# Design review: a minibinder against a YkgJ family cysteine cluster protein

The binder covers a surface made of an exposed strand edge, several loops rich in aromatic residues, and a scattering of charged side chains. That surface belongs to the YkgJ family cysteine cluster protein from Armatimonas sp. All structures and binding outcomes here are computed, and none is measured.

Target sequence: MAEPLRIIGETTEPQQSWTRFLERRSALEAEMLLEVCNGCDHCGTRCMAGFGVTQPEWEAVQAFLAEQPVTELERIEAQEKEVAWPGADEFDARVRYCRFRDMEKNRCSIYPVRPTICRLFGHTQWLPCPIEAVSSYPDSAATLWNAYRTEKRKPWEEWQEEENNGYMSNA

Starting binder, 63 residues: MIEIYKHSVEGDKLIISMLVDKKTPDKDVKKFVKYMIKLYEKQGFDVKVEKDGNKYRFILEPR

At the start, the binder's first strand makes backbone hydrogen bonds with target D92, R94 and R96, and further along with A49 and F51. Its helix lies against target W85 and F91. Each variant is built on and compared with the template, meaning the best design so far.

## E3R

Variant E3R has higher predicted affinity than the template. On the binder's first strand, E3 places a negative charge close to target E82. Arginine turns that likely repulsion into a salt bridge, which plausibly explains the gain. E3R is carried forward.

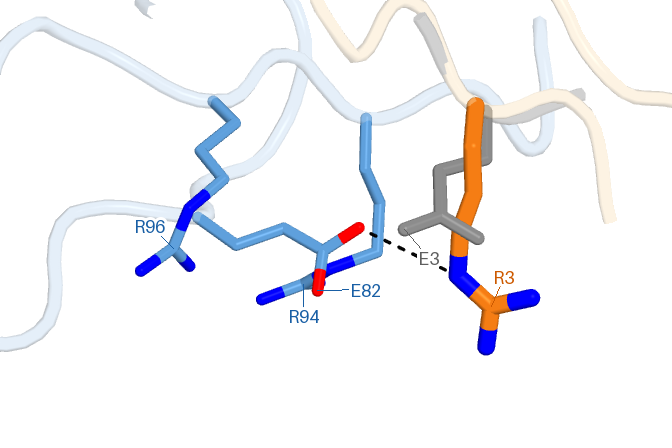
E3R with target E82, R94 and R96, showing the old side chain in gray, the new one in orange and target residues in blue. Each close-up shows one of several predicted models, with close polar atoms joined by dashes; the text counts only contacts that most of the models share.

## V9R and F45Y

Mutations V9R and F45Y send predicted affinity sharply down. First-strand R9 touches target W126 and W145, as valine does. Third-strand Y45 keeps the contacts with target W126 and P128 and adds a hydrogen bond to the W126 backbone. However, binder H7 loses its backbone bonds to target A49 and F51. That loosened pairing may be the cost, though neither mutation can be singled out. The template stays.

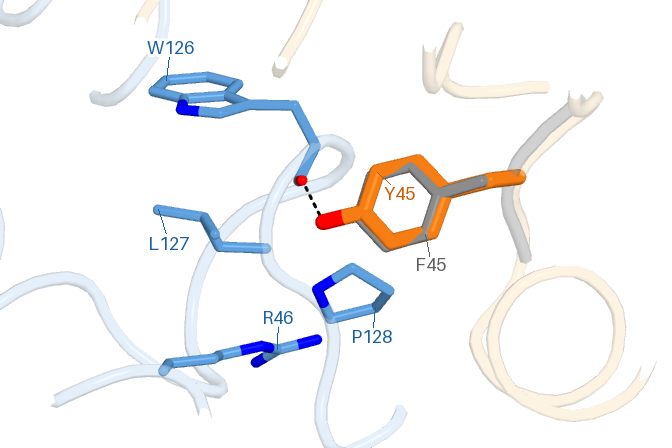
F45Y with target R46, W126, L127 and P128.

## K6H and F45M

Here is the call for K6H with F45M: predicted binding is down. First-strand H6 settles against target G50, which lysine only grazes, while M45 keeps target P128 but leaves W126. Elsewhere, binder H7 loses its backbone bond to target F51, and binder D12 its salt bridge with target R149. Weaker strand pairing is again a possible cause. Neither mutation is kept.

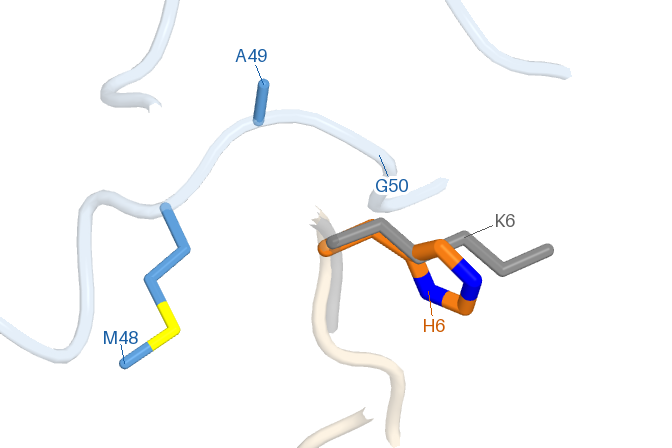
K6H with target M48, A49 and G50.

## R3E, H7V and F45Y

The variant with R3E, H7V and F45Y has lower modelled affinity than the template. E3 gains a salt bridge with target R96 but again faces the like charge of E82. First-strand V7 keeps the backbone pairing, yet cannot make histidine's side-chain hydrogen bond to the backbone of target R46. Y45 again bonds to the backbone of target W126. Any of the three could contribute, and all are dropped.

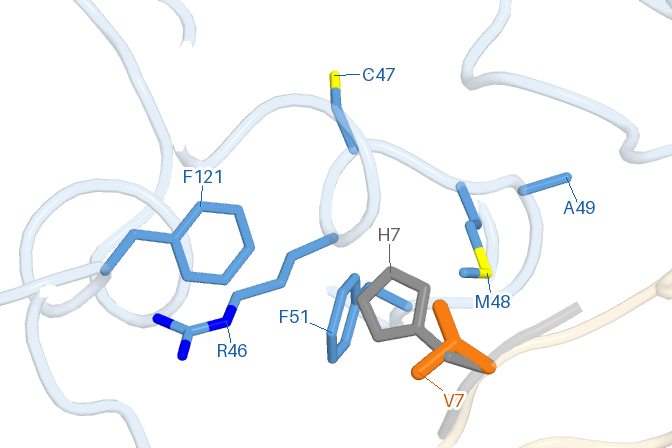
H7V with target R46, C47, M48, A49, F51 and F121.

## D12E and V33T

Mutations D12E and V33T leave predicted affinity flat. In a binder loop, D12 has a backbone hydrogen bond to target W126 and a salt bridge with R149, whereas E12 simply rests against W126. Helix position 33 has no lasting target contact with either side chain. The R149 bridge therefore looks dispensable. The template is unchanged.

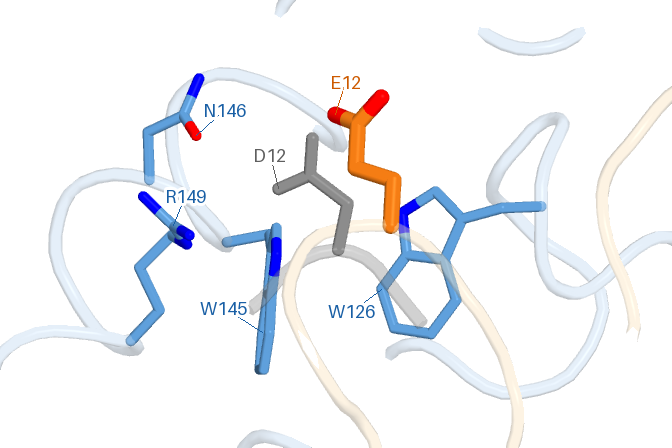
D12E with target W126, W145, N146 and R149.

## H7Y and Q43Y

The call for H7Y with Q43Y is that predicted binding is far down. Y7 still lies against target M48 and F51 and reaches L127, but loses the hydrogen bonds to the R46 and F51 backbones. On the helix, Y43 gives up glutamine's bond to target R46 and its contact with P130. Tyrosine may be too bulky for position 7, although its effect is not isolated. Both mutations are discarded.

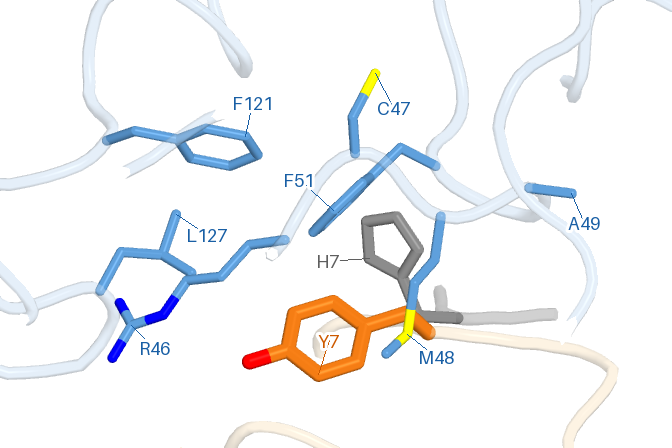
H7Y with target R46, M48, A49, F51 and L127.

## K6G and K31R

Variant K6G with K31R has lower computed affinity than the template. G6 gains a backbone bond to target A49, and R31 on the helix gains a salt bridge with target E90 and closer contact with F91. Against that, binder H7 loses its backbone bond to target F51, and binder D12 its bridge to R149. Glycine's flexibility may unsettle the strand. Neither mutation goes forward.

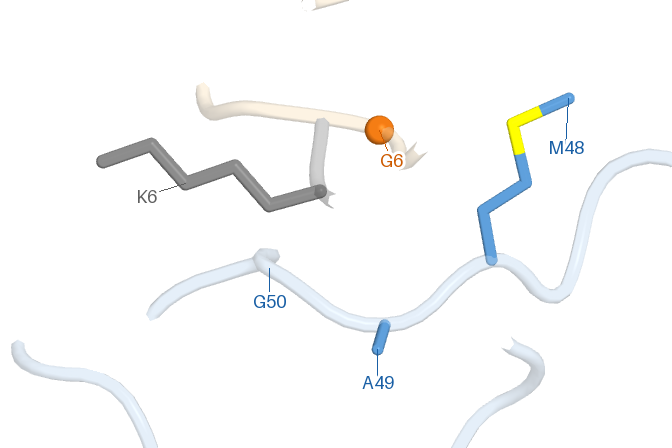
K6G with target M48, A49 and G50.

## M1N and F45I

Mutations M1N and F45I bring predicted affinity down. At the binder's N-terminus, methionine lies against target D92 and R94, while the shorter asparagine reaches only D92. I45 holds target P128 but not W126. Binder V9 also leaves W126, and binder D12 loses its salt bridge. Thinner packing may explain the decline, but the blame cannot be divided. The template stands.

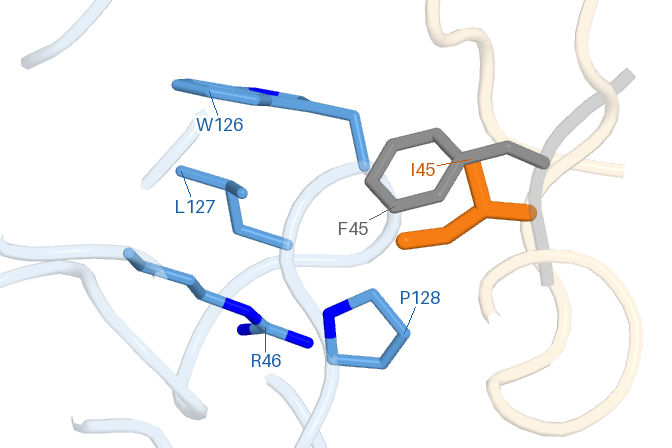
F45I with target R46, W126, L127 and P128.

## I4A and K13V

Here is the call for I4A with K13V: modelled binding is down. First-strand I4 sits among target M48, W85 and V95. Alanine keeps the backbone bonds but, of those three, touches only W85. Second-strand position 13 stays clear of the target. Binder Y35 also loses its hydrogen bond to target W85, and binder V9 and F45 leave target W126. Alanine probably underfills a hydrophobic site, though K13V could act through the fold. Neither is kept.

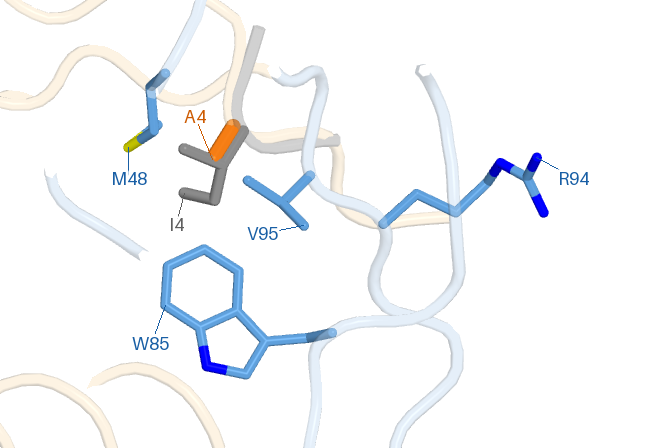
I4A with target M48, W85, R94 and V95.

## H7Q and D12E

Variant H7Q with D12E has higher predicted affinity than the template. Q7 preserves histidine's packing and backbone pairing, and its flexible amide bonds to the backbone of target M48 as well as R46. E12 again trades its polar contacts for packing against target W126, and binder L14 gains target L127. Since D12E is neutral alongside V33T, H7Q is the likelier contributor, but it is never tested alone. Both enter the template.

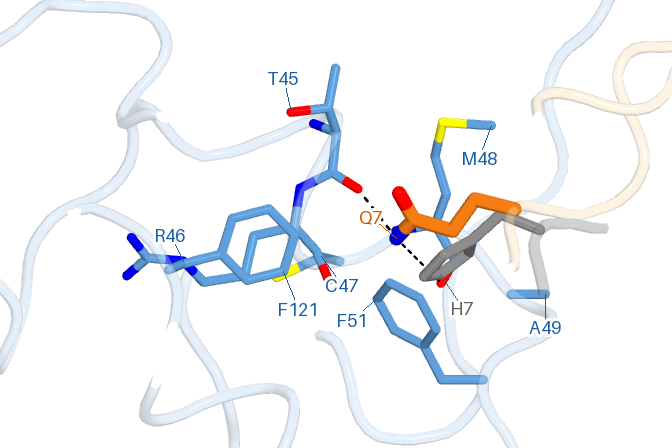
H7Q with target T45, R46, C47, M48, A49, F51 and F121.

## Q43D

Mutation Q43D leaves computed affinity flat. In this template, Q43 on the helix only brushes target P128. Aspartate forms a salt bridge with target R46, whose benefit may be offset by the cost of drawing both charges out of water. The template keeps Q43.

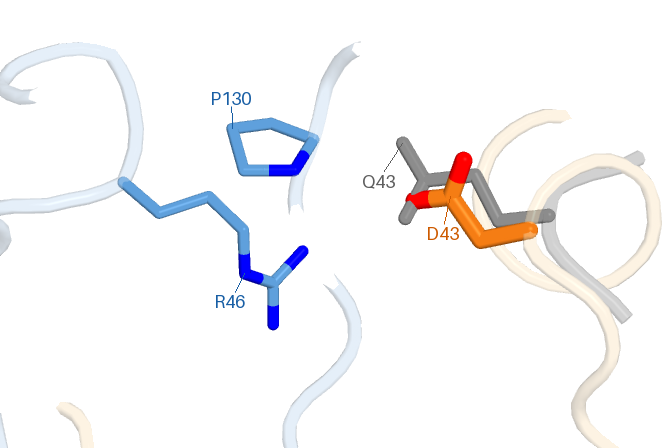
Q43D with target R46 and P130.

## G11F, Y35L and Y40W

For G11F, Y35L and Y40W, the call is that predicted binding is flat. Loop residue F11 finds no stable partner, and helix position 40 only skims target W85 before and after. L35, also on the helix, keeps target F91 but loses tyrosine's hydrogen bond to W85 and its packing against W85 and A88. Binder K31 gains a salt bridge with target E90, but the contacts do not clearly explain why the losses are tolerated. None of the mutations is adopted.

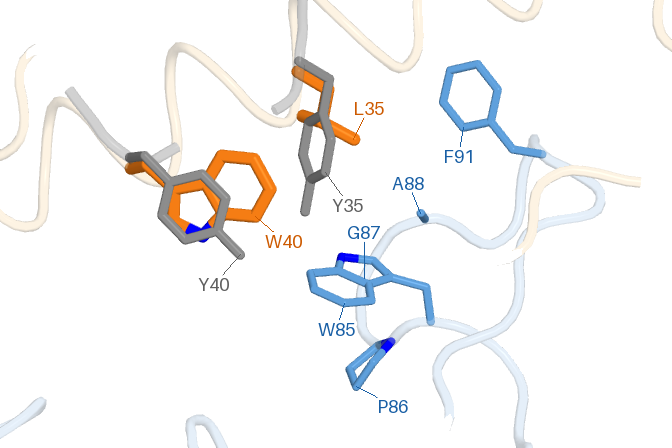
Y35L and Y40W with target W85, P86, G87, A88 and F91.

## I4V, Q43M and K55Y

The variant with I4V, Q43M and K55Y has higher modelled affinity than the template. V4 keeps target W85 and the backbone bonds to R94 and R96, while losing V95. M43 only grazes target R46 and P128, and fourth-strand position 55 stays off the interface. Binder Y5 gains a backbone hydrogen bond to target R96, and binder R3 no longer sits near that residue's like charge. A better-seated first strand may outweigh some lost packing, but no single mutation can be credited. All three are carried forward.

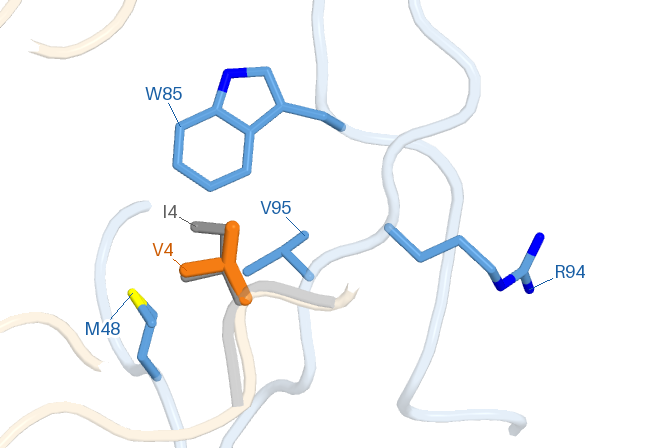
I4V with target M48, W85, R94 and V95.

## F45V

Mutation F45V holds predicted affinity level. Valine keeps target P128 and loses W126, while binder V9 picks up target F51 and binder M43 closes on P128. An aromatic ring thus seems unnecessary here, at least in this template, which cautions against blaming F45M or F45I for the earlier declines. F45 stays.

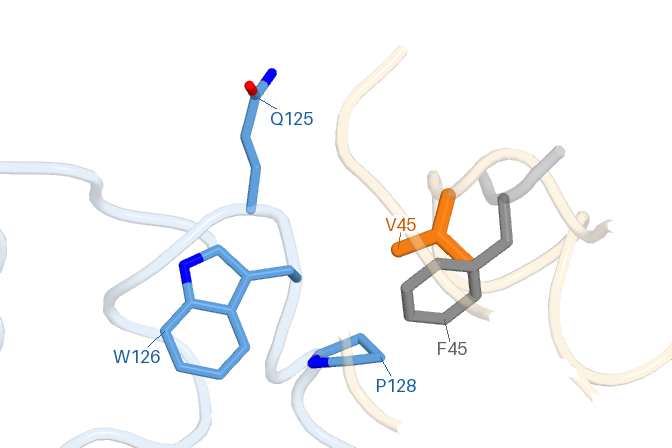
F45V with target Q125, W126 and P128.

## Y5A

Here is the call for Y5A: expected binding is down. This first-strand position loses its backbone hydrogen bond to target R96, and neighbouring binder K6 comes away from target G50. Alanine has the same backbone groups, so tyrosine probably helps indirectly, perhaps through its greater preference for a strand conformation. Y5 is retained.

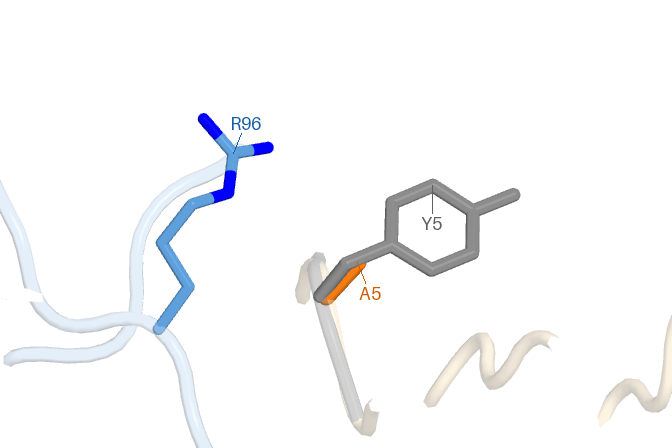
Y5A with target R96.

## I2F

Variant I2F has predicted affinity similar to the template's. At the start of the first strand, both residues pair with the backbone of target D92 and R94 and lie against A93. Binder L39 gains packing against target W85 as binder Y35 loses it. Binder Y5 also loses its bond to target R96, so that bond alone may not explain the Y5A result. I2 stays.

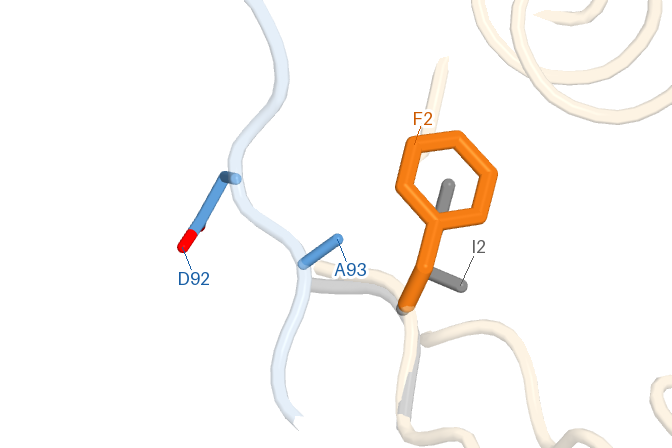
I2F with target D92 and A93.

## K6N and M36L

Mutations K6N and M36L leave modelled affinity flat. N6 exchanges lysine's packing against target G50 for glancing contacts with M48, A49, G50 and R96. On the helix, L36 meets target W85 as methionine does, suggesting that either hydrophobic side chain suits the indole ring. The template is unchanged.

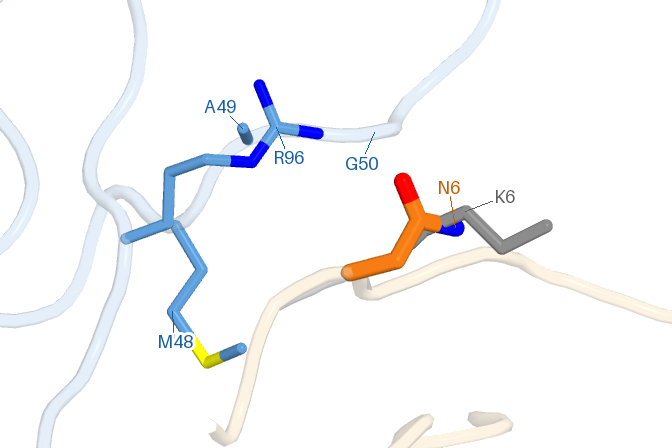
K6N with target M48, A49, G50 and R96.

## The design with E3R, I4V, H7Q, D12E, Q43M and K55Y

The best design overall carries these six mutations. Its predicted binding is far better than the starting binder's, and its interface is modelled with confidence.

Final binder: MIRVYKQSVEGEKLIISMLVDKKTPDKDVKKFVKYMIKLYEKMGFDVKVEKDGNYYRFILEPR

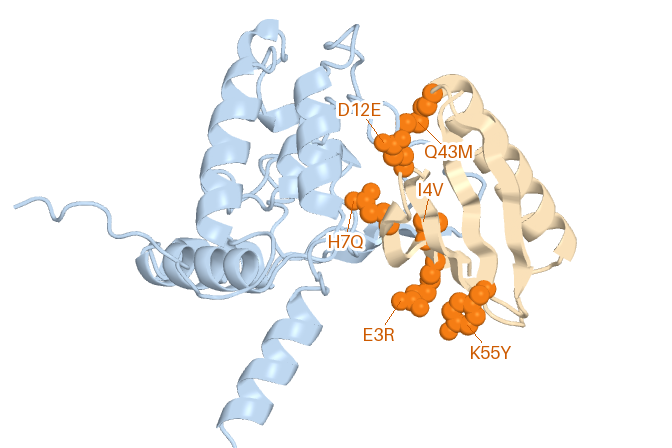
The final complex, with the target in pale blue, the binder in pale orange and the side chains that differ from the start as orange spheres.

## What this target wants from a binder

The predictions favor a first strand paired at both ends: binder positions 2 and 4 with target D92, R94 and R96, and position 7 with target A49 and F51. Along that strand they favor a positive side chain at position 3, facing target E82, and a branched hydrophobic one at position 4, against target W85. Tyrosine is preferred to alanine at position 5. Position 7 appears best served by a slim polar side chain such as glutamine, which can bond to the target's loop backbone. Position 2 accepts isoleucine or phenylalanine.

Around the strand, the models favor hydrophobic cover for the target's aromatic residues. Binder F32, Y35 and M36 cover the patch at target W85 and F91, while binder V9, L14, F45 and P62 cover the region of target F51, W126, L127 and W145. There is latitude here, with leucine tolerated at binder positions 35 and 36 and valine at 45. Salt bridges to target R46, E90 or R149 bring no clear predicted gain.

The predictions argue against a negative charge facing target E82. With less certainty, because these mutations come with others, they also disfavor alanine at binder position 4, glycine at 6, tyrosine at 7, and R9 combined with Y45. The most consistent warning is the loss of the backbone bond between binder position 7 and target F51: every variant that gives it up is predicted to bind more weakly.